The target is a mannose-6-phosphate isomerase of the cupin superfamily, from Alphaproteobacteria: MPFESTISAVPTVLAENDRSKITRWDFEPGATTGWHEHEMDYAVVILTDSTMAYEADGEVTEKQVKPGDSYLRPKGVQHDVKNAGPGPLSFIEIETKP

The starting binder is an antibody Fv: VH: QVQLVQSGAEVKKPGSSVKVSCKASGYNSKYQLRSWVRQAPGQGLEYLGIIDMDDGETNYNEKFKGRVTITADKSTSTAYMELSSLRSEDTAVYYCARHPGTLGYGLTSSGVWGQGTMVTVSS VL: DVVMTQSPLSLPVTLGQPASISCRSSQSLVDDEGDSNLYWFQQRPGQSPRRLIYKGKYRQSGVPDRFSGSGSGTDFTLKISRVEAEDVGVYYCMQSLQLPITFGQGTKLEIK

This is the structural model for those sequences.
Amino acid sequence: MPFESTISAVPTVLAENDRSKITRWDFEPGATTGWHEHEMDYAVVILTDSTMAYEADGEVTEKQVKPGDSYLRPKGVQHDVKNAGPGPLSFIEIETKP
Amino acid sequence: QVQLVQSGAEVKKPGSSVKVSCKASGYNSKYQLRSWVRQAPGQGLEYLGIIDMDDGETNYNEKFKGRVTITADKSTSTAYMELSSLRSEDTAVYYCARHPGTLGYGLTSSGVWGQGTMVTVSS
Amino acid sequence: DVVMTQSPLSLPVTLGQPASISCRSSQSLVDDEGDSNLYWFQQRPGQSPRRLIYKGKYRQSGVPDRFSGSGSGTDFTLKISRVEAEDVGVYYCMQSLQLPITFGQGTKLEIK
């Protein structure tokens, strides 16, 4: 079940070619991406000190994140992502095209 | 919202094969895995294998390698598990479970399990 | 393969008293996001397994709050604060960080 929110995260495409797509995501407090499924392998680089929450297949987790925290995810990840903290959440998403 | 419905109970003779189906209904994602687990009477849970419903890639428990075959029909969202050369020790309830994602990445454990299929192997 | 070891394997408990079940993995279950890929299931007599706790500590929706999970890395605990008659069954821990998926041996909870 995705998060119930009326505030949407804002994506800004920063760069794209035939190999990669780089998107900045900005979240006001309570903002969500909405449920989505990743069609590509991707990396995330966190830019803010924030509380980040995920809902995936009935699992809800929360994490404290800090600038520079980074991780890789394969295609097929399905989730909704929320800024669960009082301040802004921002991260860079780097998608790798096959 | 997602439900997994398995085929009905089966009684088999030693040396034969059984094929159990597992169909997903309700909302479902493009990328998903279907795993198979069994439980002999009075015993614990034992992993048999898993299949990527999109590309058909599999992983099998080495204990069953050569006897278990897992296949998928993506068009019907149905996975199949076939166990061959049946022995009385294969008497068990066989469960399927759903995992979102692709094979080779750490798996989210599914809260969605099939109802189980009893397979009885007796002479 | 990741070996999952539960204790105790048999747990007789007086109604209304707490119960505690331990699960130890042969290697860390922490993924690259910092989550422990450890899950607790309850299996009541004659039923399919039911997920109680995911990622070591989060309670599945619809599971009573008397159930809680704790621990990290390799050591995990499922606690029932006040055992009720409906809690009779077998409890399993499971890891899904690496294939093959592996389970603890199970802990049979009984009312004494």
């Amino acid at each position: 079940m995705p998060f119930e929110s009326t505030i949407s995260a804002v994506p800004t495409v920063l760069a794209e070619n035939d190999r990669s797509k780089i998107t900045r995501w900005d979240f006001e407090p309570g903002a969500t991406t909405g449920w989505h499924e990743h069609e590509m392998d991707y990396a995330v680089v966190i830019l803010t000190d924030s509380t980040m929450a995920y809902e995936a297949d009935g699992e809800v987790t929360e994490k404290q994140v800090k600038p520079g925290d980074s991780y890789l995810r394969p295609k097929g990840v399905q989730h909704d992502v929320k800024n669960a903290g009082p301040g802004p959440l921002s991260f860079i998403e780097i998608e790798t095209k096959p | 919202q997602v439900q997994l419905v398995q085929s009905g109970a089966e009684v088999k003779k030693p040396g034969s094969s059984v094929k159990v189906s597992c169909k997903a209904s309700g909302y479902n994602s493009k990328y998903q895995l279907r795993s198979w687990v069994r439980q002999a009477p009075g015993q614990g849970l034992e992993y048999l294998g898993i299949i990527d419903m999109d590309d058909g890639e599999t992983n099998y428990n080495e204990k069953f390698k050569g006897r278990v075959t897992i296949t998928a029909d993506k068009s019907t969202s149905t996975a199949y598990m076939e166990l061959s050369s049946l022995r009385s020790e294969d008497t068990a309830v066989y469960y399927c479970a759903r995992h979102p994602g692709t094979l080779g990445y750490g798996l989210t454990s599914s809260g969605v399990w099939g109802q189980g299929t009893m397979v009885t192997v007796s002479s | 393969d990741v070996v999952m070891t539960q204790s105790p394997l048999s747990l007789p408990v007086t109604l209304g008293q707490p119960a505690s079940i331990s699960c130890r993995s042969s290697q860390s279950l922490v993924d690259d996001e910092g989550d422990s890929n450890l899950y607790w299931f309850q299996q009541r007599p004659g039923q399919s397994p039911r997920r109680l706790i995911y990622k070591g500590k989060y309670r599945q929706s619809g599971v009573p709050d008397r159930f809680s999970g704790s621990g990290s890395g390799t050591d995990f605990t499922l606690k029932i604060s006040r055992v009720e008659a409906e809690d009779v069954g077998v409890y399993y821990c499971m890891q899904s960080l690496q294939l093959p998926i592996t389970f603890g041996q199970g802990t049979k909870l009984e009312i004494k």

The site is mostly strands, including target E59 to K63 and D69 to R73, with E37, Q78 and the loop residue D57. Numbering is sequential along each chain; binder residues are marked heavy or light, and unmarked residues are the target's. Structures and outcomes alike are computed: a model's assessment of the interface decides each round, and nothing is measured.

## Round 1

Heavy Y31 contacts E37, E39, K75, G76 and Q78, heavy T102 hydrogen-bonds to the K75 backbone, and heavy S110 grazes D57. What does heavy Y31K/T102I/S110R do?

Predicted affinity is lower than at the start. The variant cannot be placed reliably, so its contacts offer no explanation.

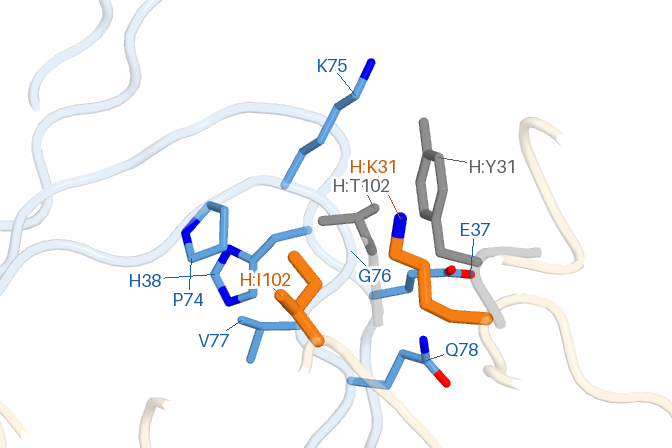
Heavy Y31K/T102I on the earlier pose near E37, K75 and Q78, with old side chains gray, new ones orange and target residues blue. Only one of the repeated predictions is pictured each time, with dashes for its possible hydrogen bonds; the text counts only contacts that most of the models share.

## Round 2

Heavy S29 hydrogen-bonds to Q78, and light D35 forms a salt bridge with K63. How does heavy S29F with light D35K fare?

It scores below the start, with no dependable pose. Reversing the charge beside K63 plausibly turns attraction into repulsion.

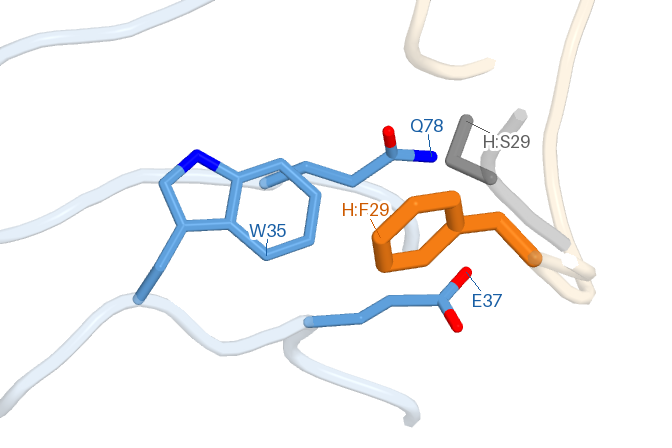
Heavy S29F with target W35, E37 and Q78.

## Round 3

Heavy R98 pairs with D57, heavy P100 rests against it, and heavy T108 brushes D57 and E59. What follows from heavy R98D/P100L/T108Q?

The modelled interface deteriorates, and the pose is uncertain. An acid replacing the positive partner of D57 is a likely contributor.

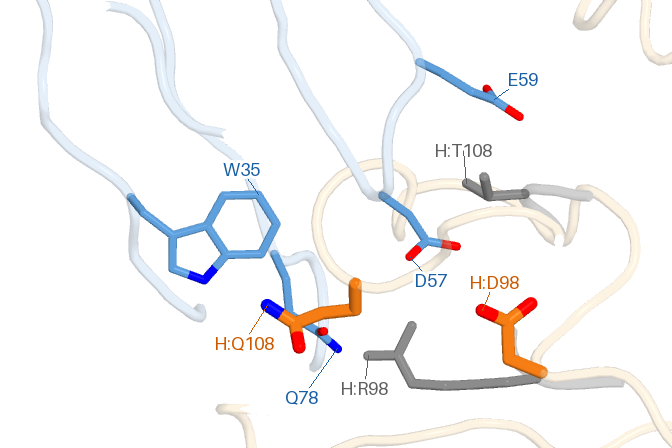
Heavy R98D/T108Q on the earlier pose near D57 and E59.

## Round 4

Heavy G101 skims G76 and Q78; light Y54 lies against E59 and V60, hydrogen-bonding to the latter's backbone. What about heavy G101T with light Y54M?

Predicted affinity is lower, and no clear pose emerges. Methionine lacks tyrosine's ring and hydroxyl, though replacing the flexible glycine may also matter.

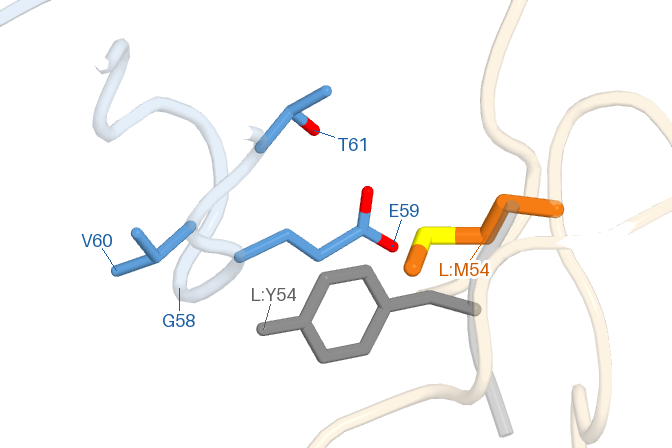
Light Y54M with E59, V60 and T61.

## Round 5

Heavy S29 bonds to Q78, while light Y58 leans on T61 and hydrogen-bonds to the E62 backbone. How does heavy S29G with light Y58L compare?

It scores below the start and has no reliable placement. Both substitutions remove hydrogen-bonding hydroxyls, which may explain the loss.

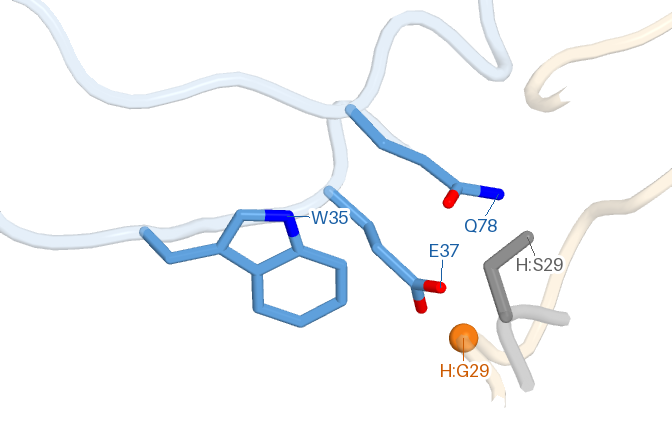
Heavy S29G with target W35, E37 and Q78.

## Round 6

Heavy R98 pairs with D57, and heavy Y105 has no lasting contact. What does heavy R98N/Y105I change?

The modelled interface deteriorates, leaving the pose unresolved. As in round 3, losing the salt bridge to D57 is a plausible cause.

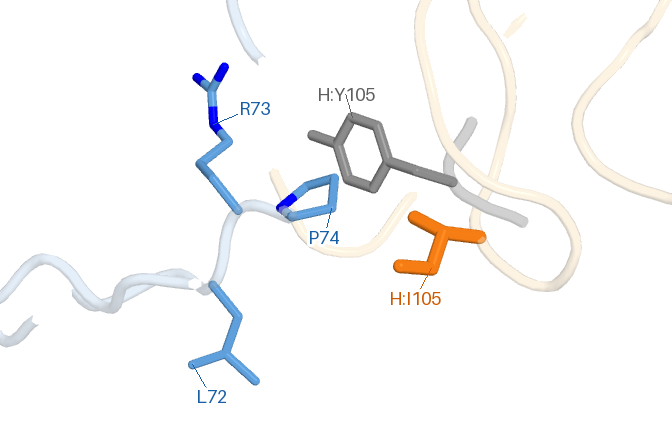
Heavy Y105I with L72, R73 and P74.

## Round 7

Heavy G106 has no regular partner; light E33 forms salt bridges with K63 and R73 and touches Y71. What happens with heavy G106L and light E33M?

Predicted affinity is higher, and both substitutions are kept in the new best design so far. Light M33 nestles against target Y54, Y71 and R73, its backbone hydrogen-bonding to K63. Nearby, light D32 gains contact with Y71, and heavy L107 reaches V77. Methionine probably suits this aromatic patch better than a charge does, although heavy L106, still without a partner, could help indirectly.

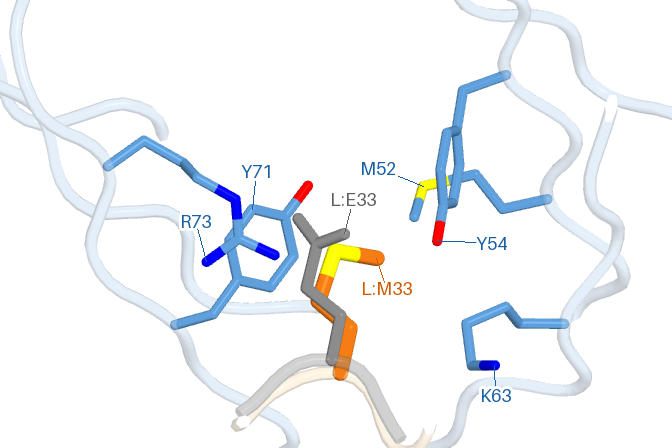
Light E33M with target M52, Y54, K63, Y71 and R73.

## Round 8

Light D35 now pairs with K63 and hydrogen-bonds to target Y54, while light K55 just reaches E59 and T61. How does light D35S/K55Q do?

It scores below the best design so far. Light Q55 hydrogen-bonds to E59 and T61, but light S35 makes only faint contact, and light D32 lets go of Y71 and L72. These losses, including the salt bridge, seem to outweigh the new bonds.

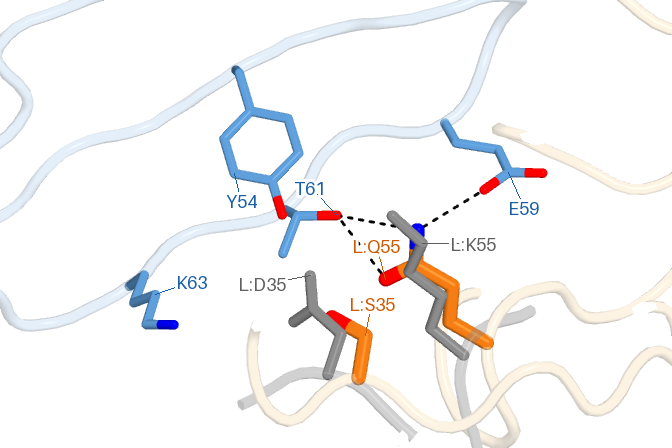
Light D35S/K55Q with target Y54, E59, T61 and K63.

## Round 9

Heavy Y31 contacts E39, K75, G76 and Q78, heavy P100 touches D57, and heavy Y105 now meets P74 and hydrogen-bonds to R73. What comes of heavy Y31N/P100Y/Y105F?

The modelled interface improves, and all three carry forward. Heavy Y100 keeps the D57 contact and hydrogen-bonds to the Q78 backbone, while heavy F105 and heavy L107 lie against R73. Heavy N31 makes little contact, and its neighbours lose polar links to E37, E39 and Q78. A firmer hold by the third heavy loop may compensate, but no substitution is isolated.

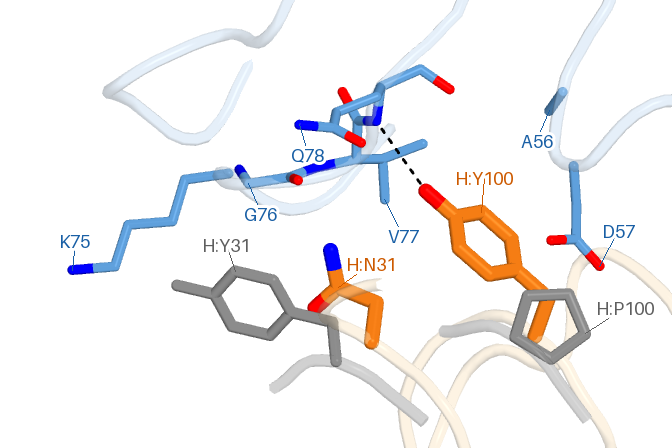
Heavy Y31N/P100Y near D57, V77 and Q78, with the old binder laid onto the new pose.

## Round 10

Heavy F105 rests on R73, and light Y58 holds T61 and the E62 backbone. What is the effect of heavy F105W with light Y58N?

Predicted affinity is lower. Heavy W105 covers R73, P74 and V77, but heavy L107 and light D32 lose interactions with R73, and light N58 only grazes its strand. Asparagine may be too short, or tryptophan may disturb its neighbours.

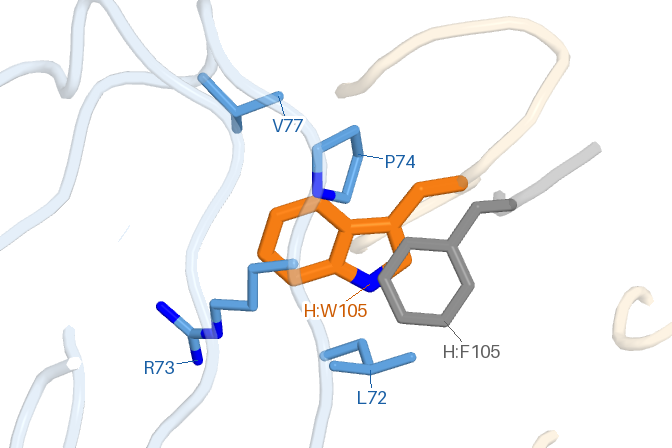
Heavy F105W with R73, P74 and V77.

## Round 11

Neither heavy S109 nor light G34 touches the target consistently. Where does heavy S109G with light G34K land?

It scores above the best design so far and replaces it. The heavy G109 backbone hydrogen-bonds to E59, and light K34 brushes D69. Light M33 also reaches M52, and light D35 bonds to T61. Glycine may let the loop settle closer, though the lysine's share cannot be separated.

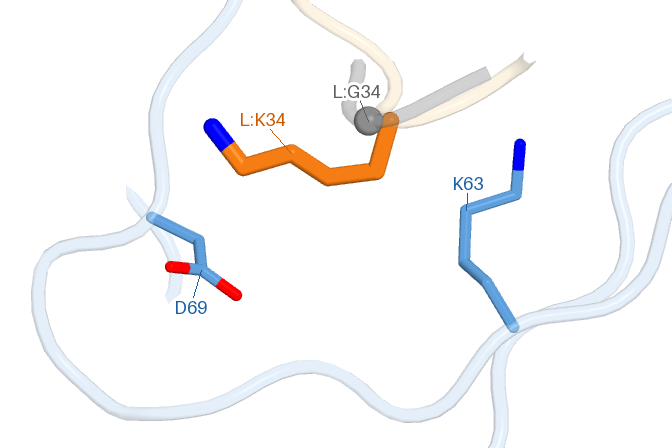
Light G34K with K63 and D69.

## Round 12

Heavy F105 touches P74, and heavy T108 bonds to D57 and meets E59. Light D32 contacts Y71, bonds to the L72 backbone and pairs with R73. What do heavy F105Y/T108R and light D32Y bring?

Predicted affinity is far lower, with no trustworthy pose. Earlier designs tolerate heavy Y105, so suspicion falls on the two bulky replacements for short polar residues.

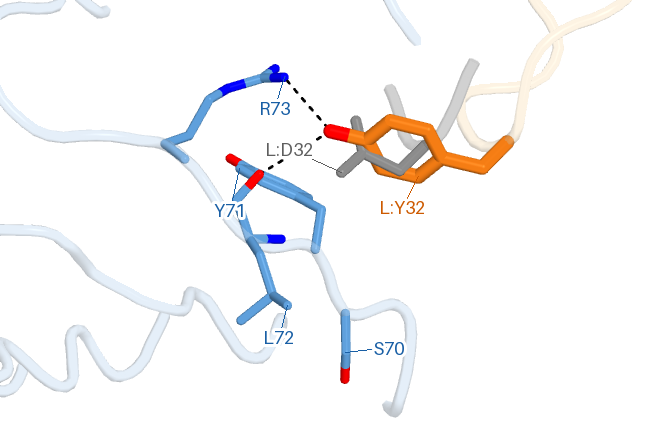
Light D32Y with Y71, L72 and R73.

## Round 13

Light D35 engages T61 and K63, and light Y58 engages T61 and E62. How does light D35Y/Y58A turn out?

The modelled interface deteriorates sharply, and the binder's position is uncertain. Removing two anchors from one strand probably accounts for it.

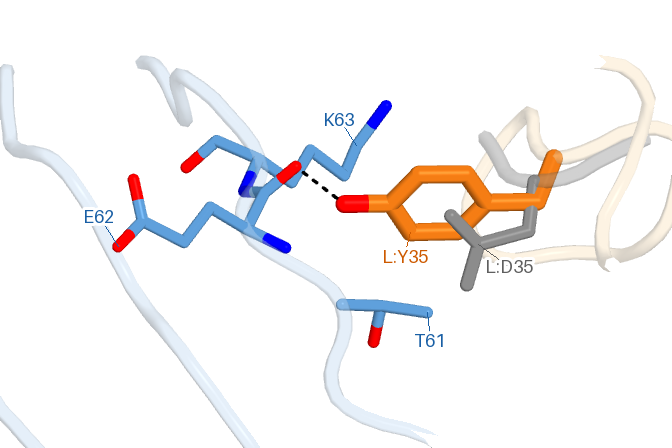
Light D35Y with T61, E62 and K63.

## Round 14

Heavy Y100 bonds to the Q78 backbone, heavy L107 sits against R73 and V77, and light M33 covers target M52, Y54, Y71 and R73. What about heavy Y100F/L107R with light M33V?

It scores far below the best design so far. Heavy F100 loses the hydrogen bond, heavy R107 bonds to H79 but brings positive charge near R73, and light V33 reaches only Y71 within its patch. Each change could contribute.

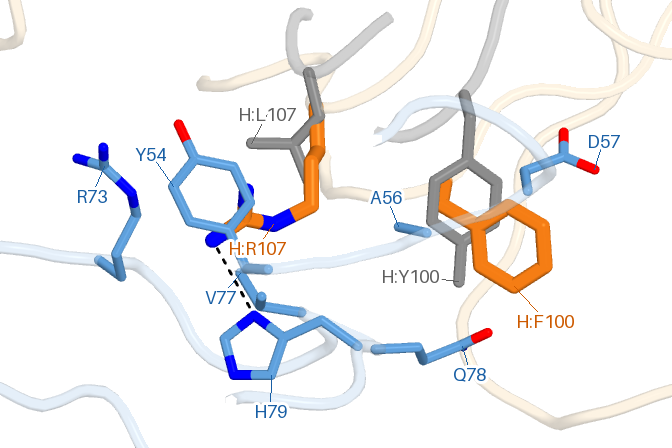
Heavy Y100F/L107R with D57, R73, V77, Q78 and H79.

## Round 15

Light M33 occupies that same patch, while light D35 holds T61 and K63. What results from light M33W/D35S?

Predicted affinity is much lower. Light W33 meets only K63 and Y71, light S35 has no stable contact, and heavy Y100 and light D32 lose their bonds to the target backbone. The rigid ring may fit poorly, compounding the missing salt bridge.

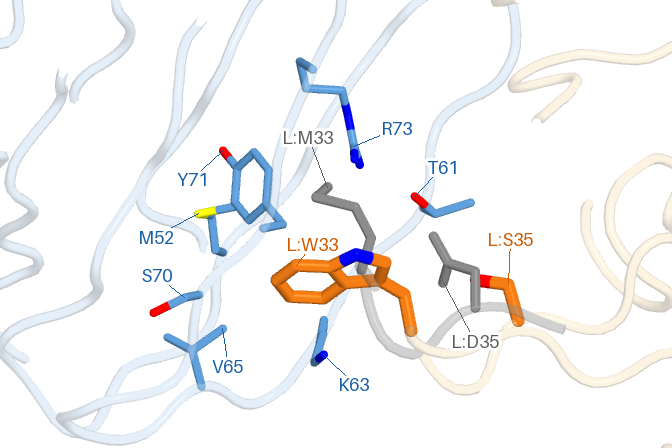
Light M33W/D35S with M52, T61, K63 and Y71.

## Round 16

Heavy K30 pairs with E37, light D32 grips Y71 to R73, and light Y39 skims E59. How does heavy K30N with light D32W/Y39R perform?

The modelled interface deteriorates greatly. Light R39 gains a salt bridge with E59, but heavy N30 disengages, light W32 keeps only packing contacts, and heavy Y100 loses its Q78 bond. The new charge pair apparently cannot replace the polar links surrendered.

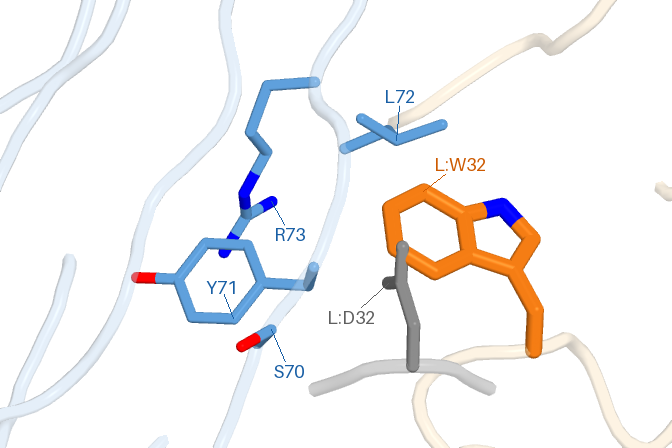
Light D32W with Y71, L72 and R73.

## The resulting design

The best design overall comes from round 11, with predicted affinity far higher than the start and a moderately confident modelled interface. It carries heavy Y31N/P100Y/Y105F/G106L/S109G and light E33M/G34K.

Its sequence is: VH: QVQLVQSGAEVKKPGSSVKVSCKASGYNSKNQLRSWVRQAPGQGLEYLGIIDMDDGETNYNEKFKGRVTITADKSTSTAYMELSSLRSEDTAVYYCARHYGTLGFLLTGSGVWGQGTMVTVSS VL: DVVMTQSPLSLPVTLGQPASISCRSSQSLVDDMKDSNLYWFQQRPGQSPRRLIYKGKYRQSGVPDRFSGSGSGTDFTLKISRVEAEDVGVYYCMQSLQLPITFGQGTKLEIK

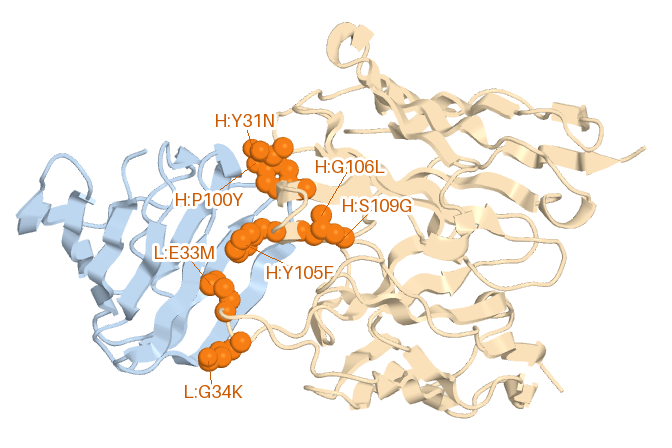
The final complex, with the target pale blue, the binder pale orange and side chains that differ from the start as orange spheres.

Because substitutions come in groups, preferences at single positions are inferences. On the light chain, the predictions favor flexible, hydrophobic light M33 against target M52, Y54 and Y71, flanked by acids: light D32 for R73 and light D35 for K63. Light Y54 and light Y58 offer rings and hydroxyls to the strand from E59 to E62, while light R51 and light K55 complement E59.

On the heavy chain, they favor positive heavy K30 and heavy R98 opposite E37 and D57, hydroxyls on heavy Y100 and heavy T108 for the Q78 backbone and D57, nonpolar heavy F105 and heavy L107 around P74 and V77, and small heavy G109 beside E59. They disfavor like charges next to D57, K63 or R73, branched or bulky replacements for light M33, and trading established salt bridges or hydrogen bonds for extra bulk.